A single phenylalanine stands among the tyrosines, aliphatic side chains and polar residues of a helical site on UPF0291 protein C1I91_21785, from Eubacteriales. This protein is the target, and the binder is an antibody Fv.

Target sequence: MNIDQLIARINFLYKKSKEEGLSEEEKKEQEELRRDYIDRVKSNFKSQLNTIKPNKPSKPKNIKN

Starting binder: VH: EVQLVESGGGLVQPGGSLRLSCAASGFDEDGLMTHWVRQAPGKGLEWVASILEDDGDTYYADSVKGRFTISADTSKNTAYLQMNSLRAEDTAVYYCARDAFVVGFEYWGQGTLVTVSS VL: DIQMTQSPSSLSASVGDRVTITCRASQSVYNLFAWYQQKPGKAPKLLIYSANELASGVPSRFSGSRSGTDFTLTISSLQPEDFATYYCQQHFVAPVTFGQGTKVEIK

Backbone model:
Amino acid sequence: MNIDQLIARINFLYKKSKEEGLSEEEKKEQEELRRDYIDRVKSNFKSQLNTIKPNKPSKPKNIKN
Amino acid sequence: EVQLVESGGGLVQPGGSLRLSCAASGFDEDGLMTHWVRQAPGKGLEWVASILEDDGDTYYADSVKGRFTISADTSKNTAYLQMNSLRAEDTAVYYCARDAFVVGFEYWGQGTLVTVSS
Amino acid sequence: DIQMTQSPSSLSASVGDRVTITCRASQSVYNLFAWYQQKPGKAPKLLIYSANELASGVPSRFSGSRSGTDFTLTISSLQPEDFATYYCQQHFVAPVTFGQGTKVEIK
């Protein structure tokens, strides 16, 4: 599923959940798609941080300032 | 029902420090991202920092890296922004916001004013 | 970094006018794009999410569209409560970036 398709399906389920409610299968799908979205958000942010020279450490999530 | 409340703003001299808090209430979800967004007087919105509360990953704007630290205490439903080595250009209203998956920043607090001046 | 170029920076309009605001991303952000409305002394309010979806409680006179990296906010018939500043935002990659804002003023 490409990112445009992912966003469209998440939006559909979000709107349906607000208006009608979701079936059990749709709730399971929503959880899976939400997890996929979170993983992509983390990857996008990390790829921006890690575009740099070989000697710069790629840092773990707990590095601050 | 759902609420974010910032606190900790005030007047501080250049080089000083300040800690902002963002208290959350009425949220049933976990795993959200919390963001700090600032707005200088008469200016636009500038993203400052984010934390993913599930694993503690943090992200910073280049203008604040090395000076600001975002953190969260999930037992208190509160996020923090520790601001060190403050400069005049850090003067702004600071908002906390929460991400609601693909919908961007759905939840915002009222803002807290930080003034950095001699 | 992805720059969000918003146009115009300000406009004057009358109640009932059709208003169009544009925002151009310097790279693809897919539909990880939102519009916010902000009134003086208040926090921004989510108006449009995923480029074209109305946030809860937002009147149907607001609409959003995307064509590639070009995004448009339209107010079909401007109302007194719509005089505000509008910001576009991408949240696809860090740093999260906003447009410069468009101030909509009464003529």
């Amino acid at each position: 599923m490409n990112i445009d398709q992912l966003i469209a399906r998440i939006n559909f389920l979000y709107k349906k959940s607000k208006e009608e409610g979701l079936s059990e299968e749709e709730k399971k799908e929503q959880e899976e798609l939400r997890r996929d979205y979170i993983d992509r958000v983390k990857s996008n942010f990390k790829s921006q941080l890690n575009t740099i020279k070989p000697n710069k450490p790629s840092k773990p999530k707990n590095i601050k300032n | 029902e759902v609420q974010l409340v910032e606190s900790g703003g005030g007047l501080v001299q250049p080089g000083g420090s300040l800690r902002l808090s963002c208290a959350a209430s009425g949220f049933d979800e976990d795993g959200l991202m919390t963001h700090w967004v600032r707005q200088a007087p008469g200016k636009g919105l500038e993203w400052v920092a984010s934390i993913l509360e599930d694993d503690g990953d943090t992200y910073y704007a280049d203008s604040v890296k090395g000076r600001f630290t975002i953190s969260a205490d999930t037992s208190k439903n509160t996020a923090y922004l520790q601001m060190n080595s403050l400069r005049a250009e850090d003067t702004a209203v600071y908002y906390c916001a929460r991400d609601a998956f693909v919908v961007g920043f759905e939840y915002w607090g009222q803002g807290t004013l930080v003034t950095v001046s001699s | 970094d992805i720059q969000m170029t918003q146009s115009p920076s300000s406009l004057s309009a009358s109640v009932g006018d059709r208003v169009t605001i544009t925002c151009r991303a310097s790279q693809s952000v897919y539909n990880l794009f939102a519009w916010y409305q902000q009134k003086p002394g208040k926090a921004p309010k989510l108006l449009i999410y995923s480029a074209n979806e109305l946030a809860s409680g937002v009147p149907s006179r607001f609409s959003g569209s995307r064509s590639g990296t070009d995004f448009t906010l339209t107010i079909s018939s401007l109302q007194p409560e719509d005089f505000a500043t509008y910001y576009c935002q991408q949240h696809f990659v860090a740093p999260v970036t906003f447009g410069q804002g468009t101030k909509v003023e009464i003529k």

Every structure and binding outcome here is predicted rather than measured. Binder residues are marked heavy or light and numbered sequentially along each chain, and unmarked residues are the target's. Each mutant is built on and compared with the incumbent, the best design so far. The first incumbent is the starting binder, whose placement on the target is uncertain.

Problem: Does heavy L52F give better predicted affinity than the incumbent has?

Solution: Yes, far better, and the substitution is kept. The leucine had no reliable placement, whereas the new CDR-H2 phenylalanine rests against V41 and K42. Its broad ring probably anchors the loop by covering the valine and the lysine's hydrocarbon stem.

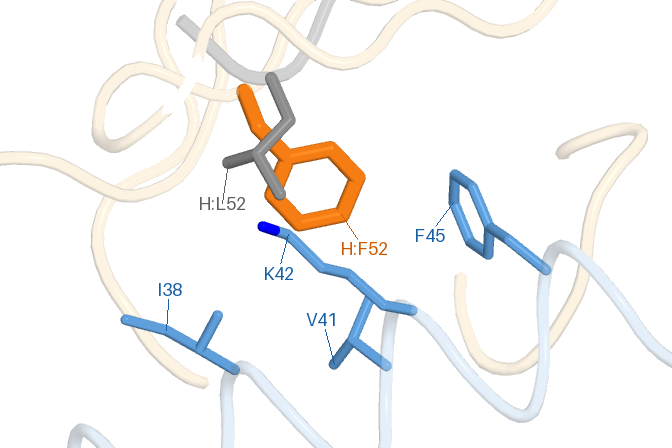
Heavy L52F near I38, V41, K42 and F45, with the old side chain gray, the new one orange and target residues blue. Dashes in these pictures mark polar contacts in a single prediction; only those that persist from model to model count as bonds in the text.

Problem: Would ordering heavy M33L be expected to give a better binder?

Solution: No, a far worse one is predicted. The CDR-H1 methionine lies against F45, but leucine only grazes V41, perhaps because it is shorter and branched. Heavy L32 also leaves Y37 and I38, and light N31 loses a hydrogen bond to D4. A new salt bridge from heavy D57 to K46 does not compensate.

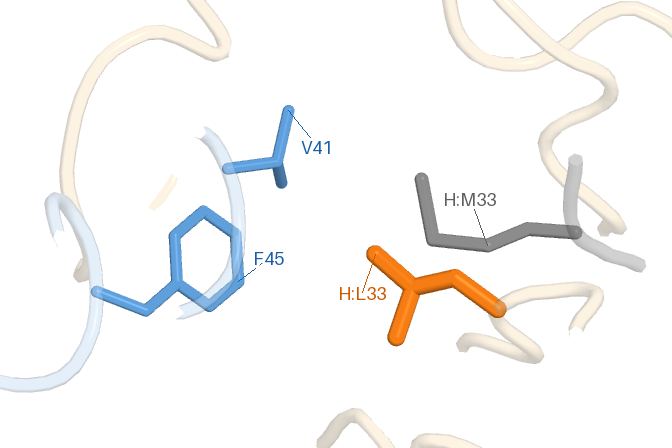
Heavy M33L beside V41 and F45.

Problem: What happens to modelled binding with light H91Y?

Solution: It is roughly unchanged, so histidine stays. That CDR-L3 residue skims Y37 and F45, and tyrosine skims only Y37. Neither ring appears to contribute much.

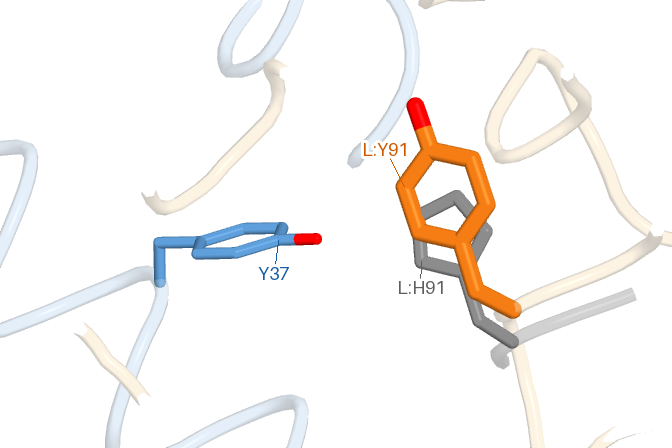
Light H91Y beside Y37.

Problem: Is predicted binding tighter or looser after heavy F101G?

Solution: Much looser. The CDR-H3 phenylalanine covers R34, Y37 and I38, while glycine hardly reaches Y37. The binder moves, gaining contacts that include Y14 but losing others, including that of heavy M33 with F45. Glycine probably both empties the space and slackens the loop.

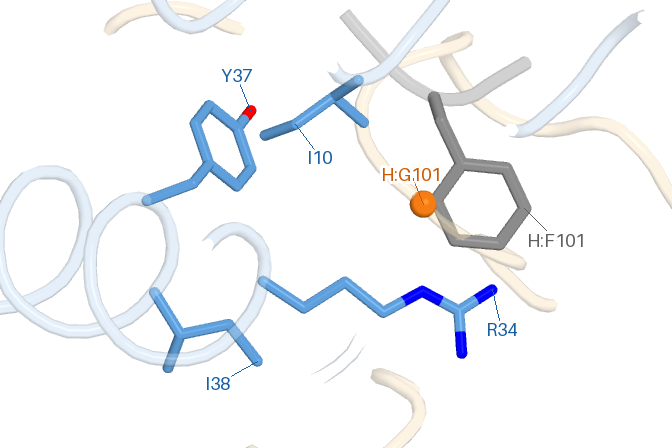
Heavy F101G with I10, R34, Y37 and I38.

Problem: What outcome for binding would you anticipate from light F92Y?

Solution: An improvement is predicted, and this mutant becomes the incumbent. Tyrosine preserves the CDR-L3 ring's contact with N44, reaches I3 and adds a backbone hydrogen bond to N44. Since that bond does not use the new hydroxyl, the gain may reflect a better-seated loop.

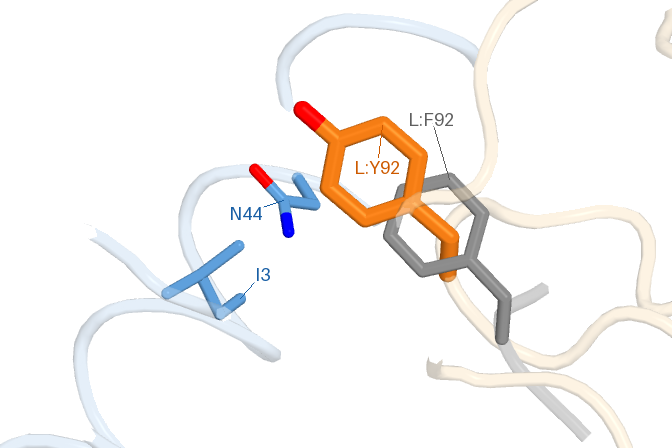
Light F92Y beside I3 and N44.

Problem: What consequence do heavy D57G, heavy V103M and light V93T together have for computed binding?

Solution: It becomes stronger, and all three carry forward. Glycine gives up the aspartate's marginal contact with K42 and K46. Methionine reaches Y14, where valine had no lasting contact. Threonine, similar to valine in shape but polar, leaves Q48, stays against N44 and hydrogen-bonds to the N44 backbone. As the binder resettles, the heavy F101 backbone bonds to Y37 and light A94 leaves L49. No single substitution can be given the credit.

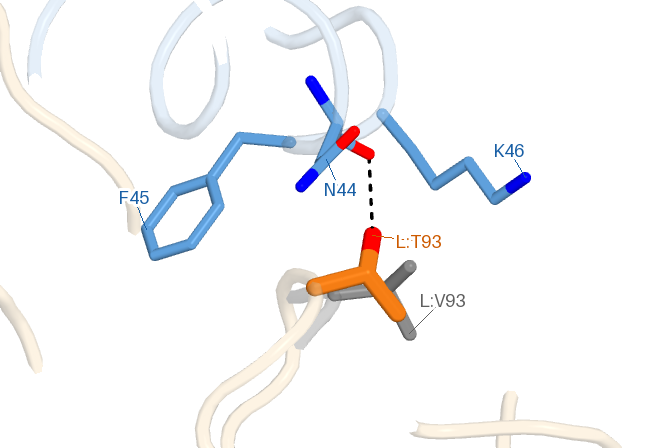
Light V93T near N44, F45 and K46, with the old binder overlaid on the new pose.

Problem: Does heavy L32Y improve predicted affinity?

Solution: No, it is about equal, so leucine stays. Leucine spans Y37, I38 and V41, while tyrosine holds only I38. In the adjusted complex, heavy F52 gains I38 and light T93 loses its hydrogen bond. The contacts do not fully explain the tie.

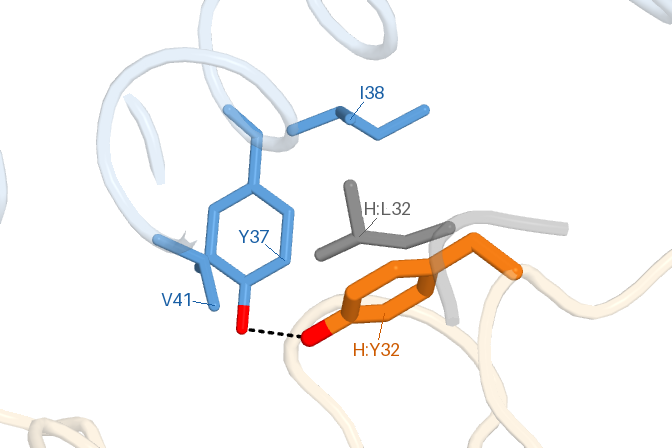
Heavy L32Y with Y37, I38 and V41.

Problem: Would light Y30S be expected to make a better binder?

Solution: No, an equivalent one is predicted, and tyrosine is retained. The CDR-L1 ring lies against I3 and D4, which serine merely brushes as the binder repositions. This packing seems dispensable.

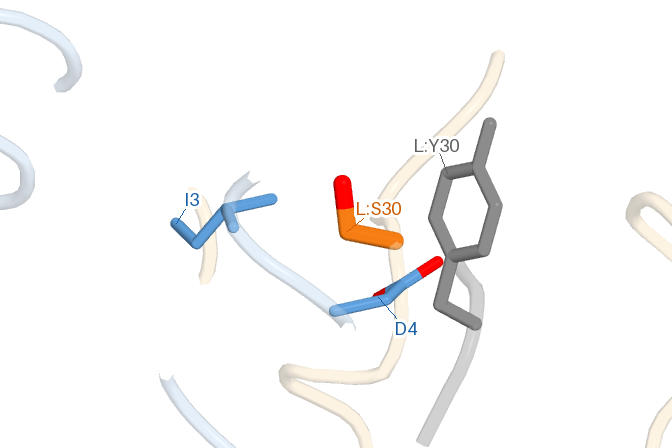
Light Y30S beside I3 and D4.

Problem: What happens to modelled binding with heavy G57S?

Solution: Nothing really, and glycine remains. Neither residue touches the target consistently, so the added hydroxyl has no evident partner.

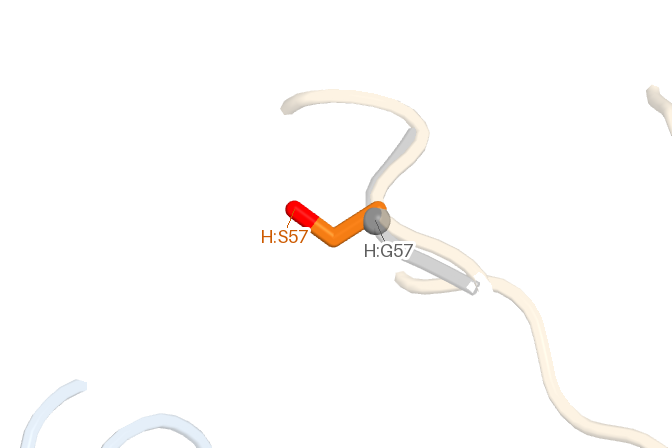
Heavy G57S, with the old binder overlaid on the new pose and no target residue close enough to draw.

Problem: Is predicted binding tighter or looser after heavy L32M, heavy D55H and heavy F101I?

Solution: Far looser. Methionine keeps the leucine's partners, but histidine replaces a salt bridge to K42 with simple packing. Isoleucine retains Y37 contact while losing R34, I38 and the backbone hydrogen bond. The binder shifts, bringing light V96 onto F45 and light N31 away from D4. The lost bridge and reduced CDR-H3 coverage are plausible causes, though neither is isolated.

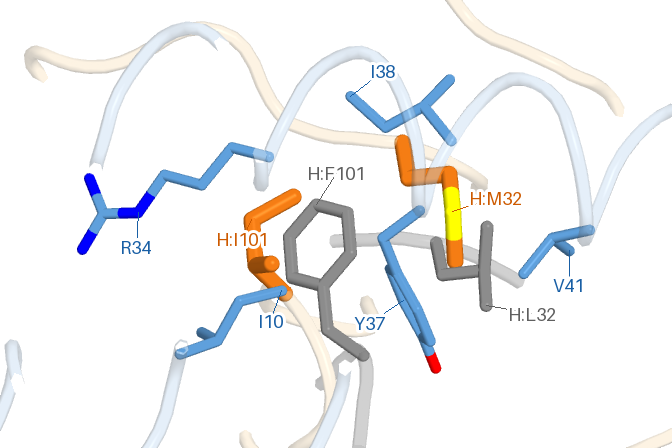
Heavy F101I and heavy L32M with I10, R34, Y37, I38 and V41.

Problem: What would you anticipate for binding with heavy L32V?

Solution: Essentially no change is predicted, and the incumbent stands. The shorter valine loses V41 but keeps Y37 and I38. Like tyrosine earlier, it suggests that this position tolerates hydrophobic side chains of different sizes.

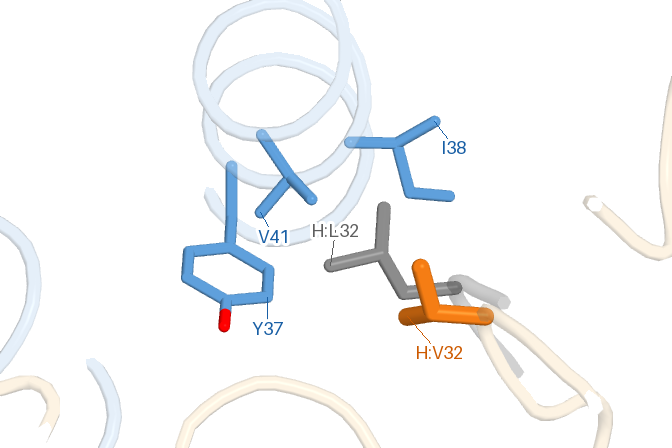
Heavy L32V with Y37, I38 and V41.

Problem: What consequence does heavy Y59N have for computed binding?

Solution: Virtually none, so tyrosine stays. Its ring leans on F45, whereas asparagine contacts F45 and S47 and hydrogen-bonds to the F45 backbone. The binder moves, adding a backbone-to-backbone bond between heavy T58 and Q48 and bringing light V96 against F45. The new polar contacts may simply offset the loss of the ring.

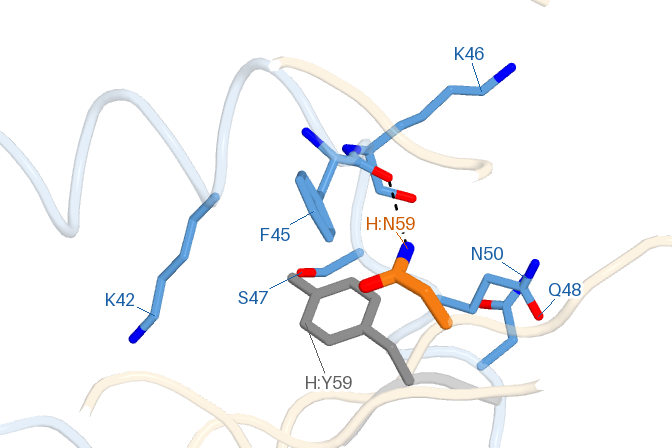
Heavy Y59N with K42, F45, K46, S47, Q48 and N50.

Problem: Do heavy G57S, light L32Q and light S50R together give better predicted affinity?

Solution: No, far poorer. The new serine only grazes K42. Glutamine trades the leucine's hydrophobic contact with I3, I7 and Y37 for a hydrogen bond to Y37. Arginine lies against I7, abandoning the old serine's bond to N11. The displaced binder gains polar links to K18 and N44, but loses light Y30's packing and heavy F101's bond to Y37. Because heavy G57S was neutral alone, suspicion falls on the light-chain pair, which puts polar groups on a greasy patch.

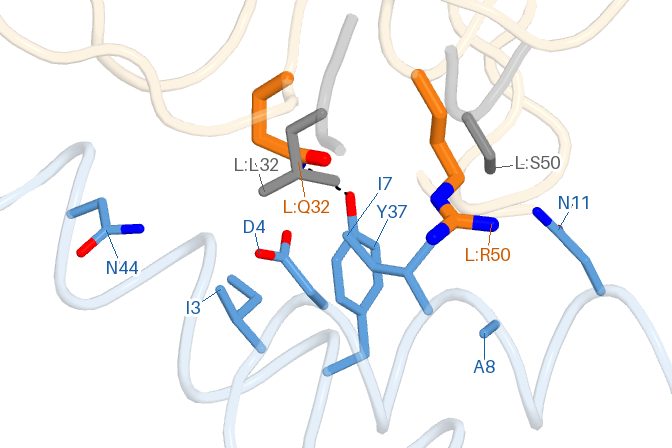
Light L32Q and light S50R with I3, D4, I7, A8, N11, Y37 and N44.

Problem: Would ordering light H91W be expected to yield a better binder?

Solution: No, a comparable one is predicted, and histidine again stays. Tryptophan turns glancing contact with Y37 and F45 into a hydrogen bond to Y37. However, the binder shifts, heavy F101 loses its own bond to Y37, and light Y49 leaves N11. The exchange appears to cancel out.

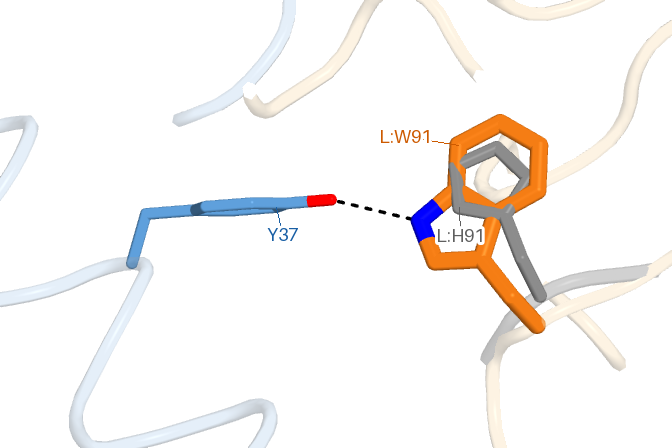
Light H91W beside Y37, with the old binder overlaid on the new pose.

Problem: What happens to modelled binding with heavy D54S, light Y30D and light E53M?

Solution: It gets much weaker. Serine forfeits a salt bridge to K42, and methionine forfeits one to K15, leaving both with only faint contacts. The new aspartate still meets I3 but puts negative charge beside D4. As the binder moves, light N31 loses its hydrogen bonds to D4, and heavy F101 its bond to Y37. Poorer charge matching is the likely cause, though the blame cannot be divided.

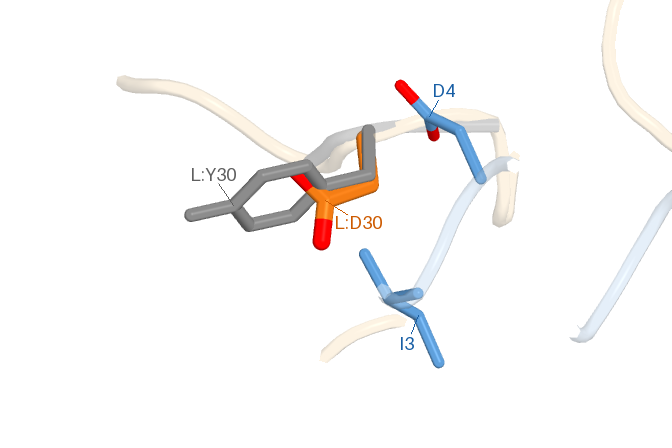
Light Y30D beside I3 and D4.

Problem: Is predicted binding tighter or looser after heavy F101P?

Solution: Tighter, and proline is adopted. It exchanges the phenylalanine's packing with R34, Y37 and I38, and its bond to Y37, for contact with Y14 and a backbone hydrogen bond to R34. The interface rearranges: heavy V102 moves from I7, I10 and Y37 to Y14, while heavy M103 takes over I7 and I10. Since glycine fared badly here, proline may succeed by holding CDR-H3 in a shape that seats its neighbors well.

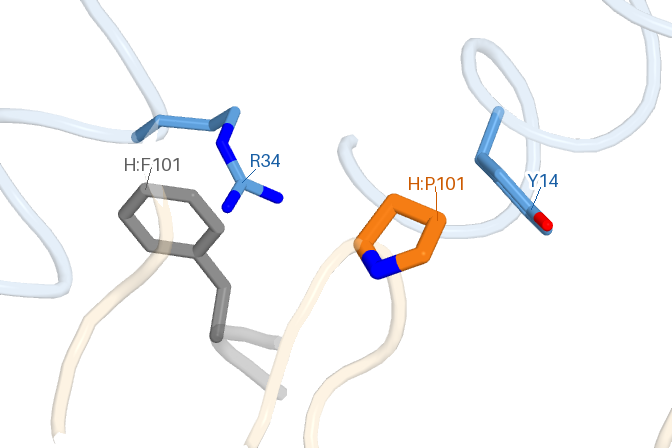
Heavy F101P with Y14 and R34, the old binder overlaid on the new pose.

Problem: What would you anticipate for binding with heavy F52L, heavy Y59S and light T93N?

Solution: A large decline is predicted. Leucine keeps K42 but loses V41 and F45. Serine keeps F45 but loses L49. Asparagine only brushes N44 and F45, without the threonine's hydrogen bond. The binder also shifts, and heavy P101 and heavy V102 slide off Y14. Reversing the first substitution is a likely contributor, but the others may share responsibility.

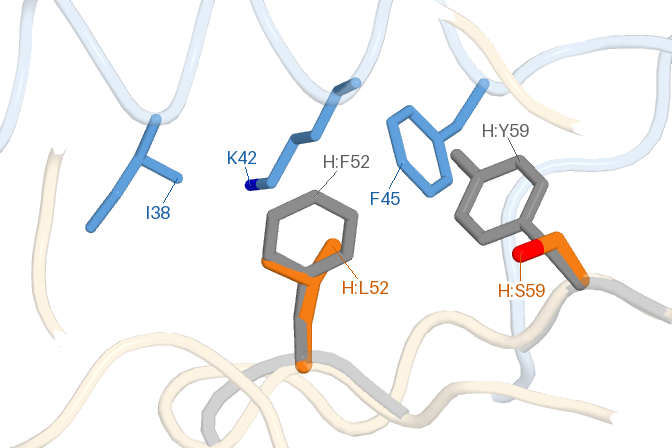
Heavy F52L and heavy Y59S with I38, K42 and F45, the old binder overlaid on the new pose.

The best design overall carries heavy L52F, D57G, F101P and V103M with light F92Y and V93T. It is predicted to bind far better than the start, with a confidently modelled interface.

Final binder: VH: EVQLVESGGGLVQPGGSLRLSCAASGFDEDGLMTHWVRQAPGKGLEWVASIFEDDGGTYYADSVKGRFTISADTSKNTAYLQMNSLRAEDTAVYYCARDAPVMGFEYWGQGTLVTVSS VL: DIQMTQSPSSLSASVGDRVTITCRASQSVYNLFAWYQQKPGKAPKLLIYSANELASGVPSRFSGSRSGTDFTLTISSLQPEDFATYYCQQHYTAPVTFGQGTKVEIK

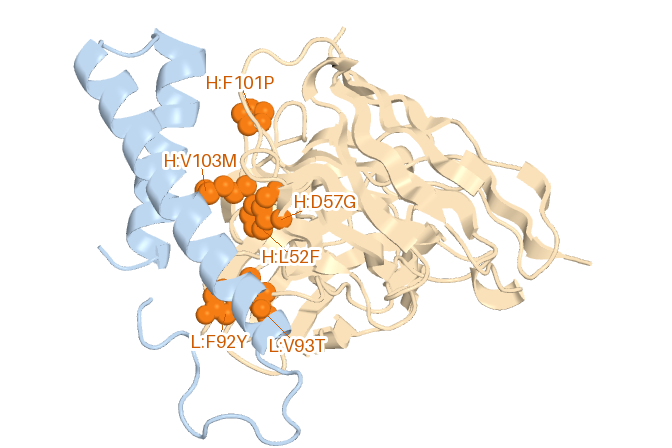
The final complex, with the target pale blue, the binder pale orange and side chains that differ from the start as orange spheres.

The predictions favor hydrophobic coverage of two patches on this target. Around V41 and F45, they prefer an aromatic ring at heavy 52 and a long, flexible methionine at heavy 33. Across I3, I7, I10, Y14 and Y37, they favor proline at heavy 101, accompanied by nonpolar heavy V102, heavy M103 and light L32.

Polar partners complete the modelled interface, although most were not tested singly. Acidic heavy D54 and heavy D55 meet K42, light E53 meets K15, and light R66 and light N31 engage D4. Small, polar light S50 bonds to N11, while light Y92 and light T93 hold N44. Heavy 32, 57 and 59 and light 30 and 91 tolerate some variation.

The predictions argue against leucine at heavy 33 or 52 and glycine at heavy 101. Less certainly, since the evidence comes from combined substitutions, they also disfavor removing the acids that face lysines, placing an acid beside D4, and crowding I7 with polar side chains.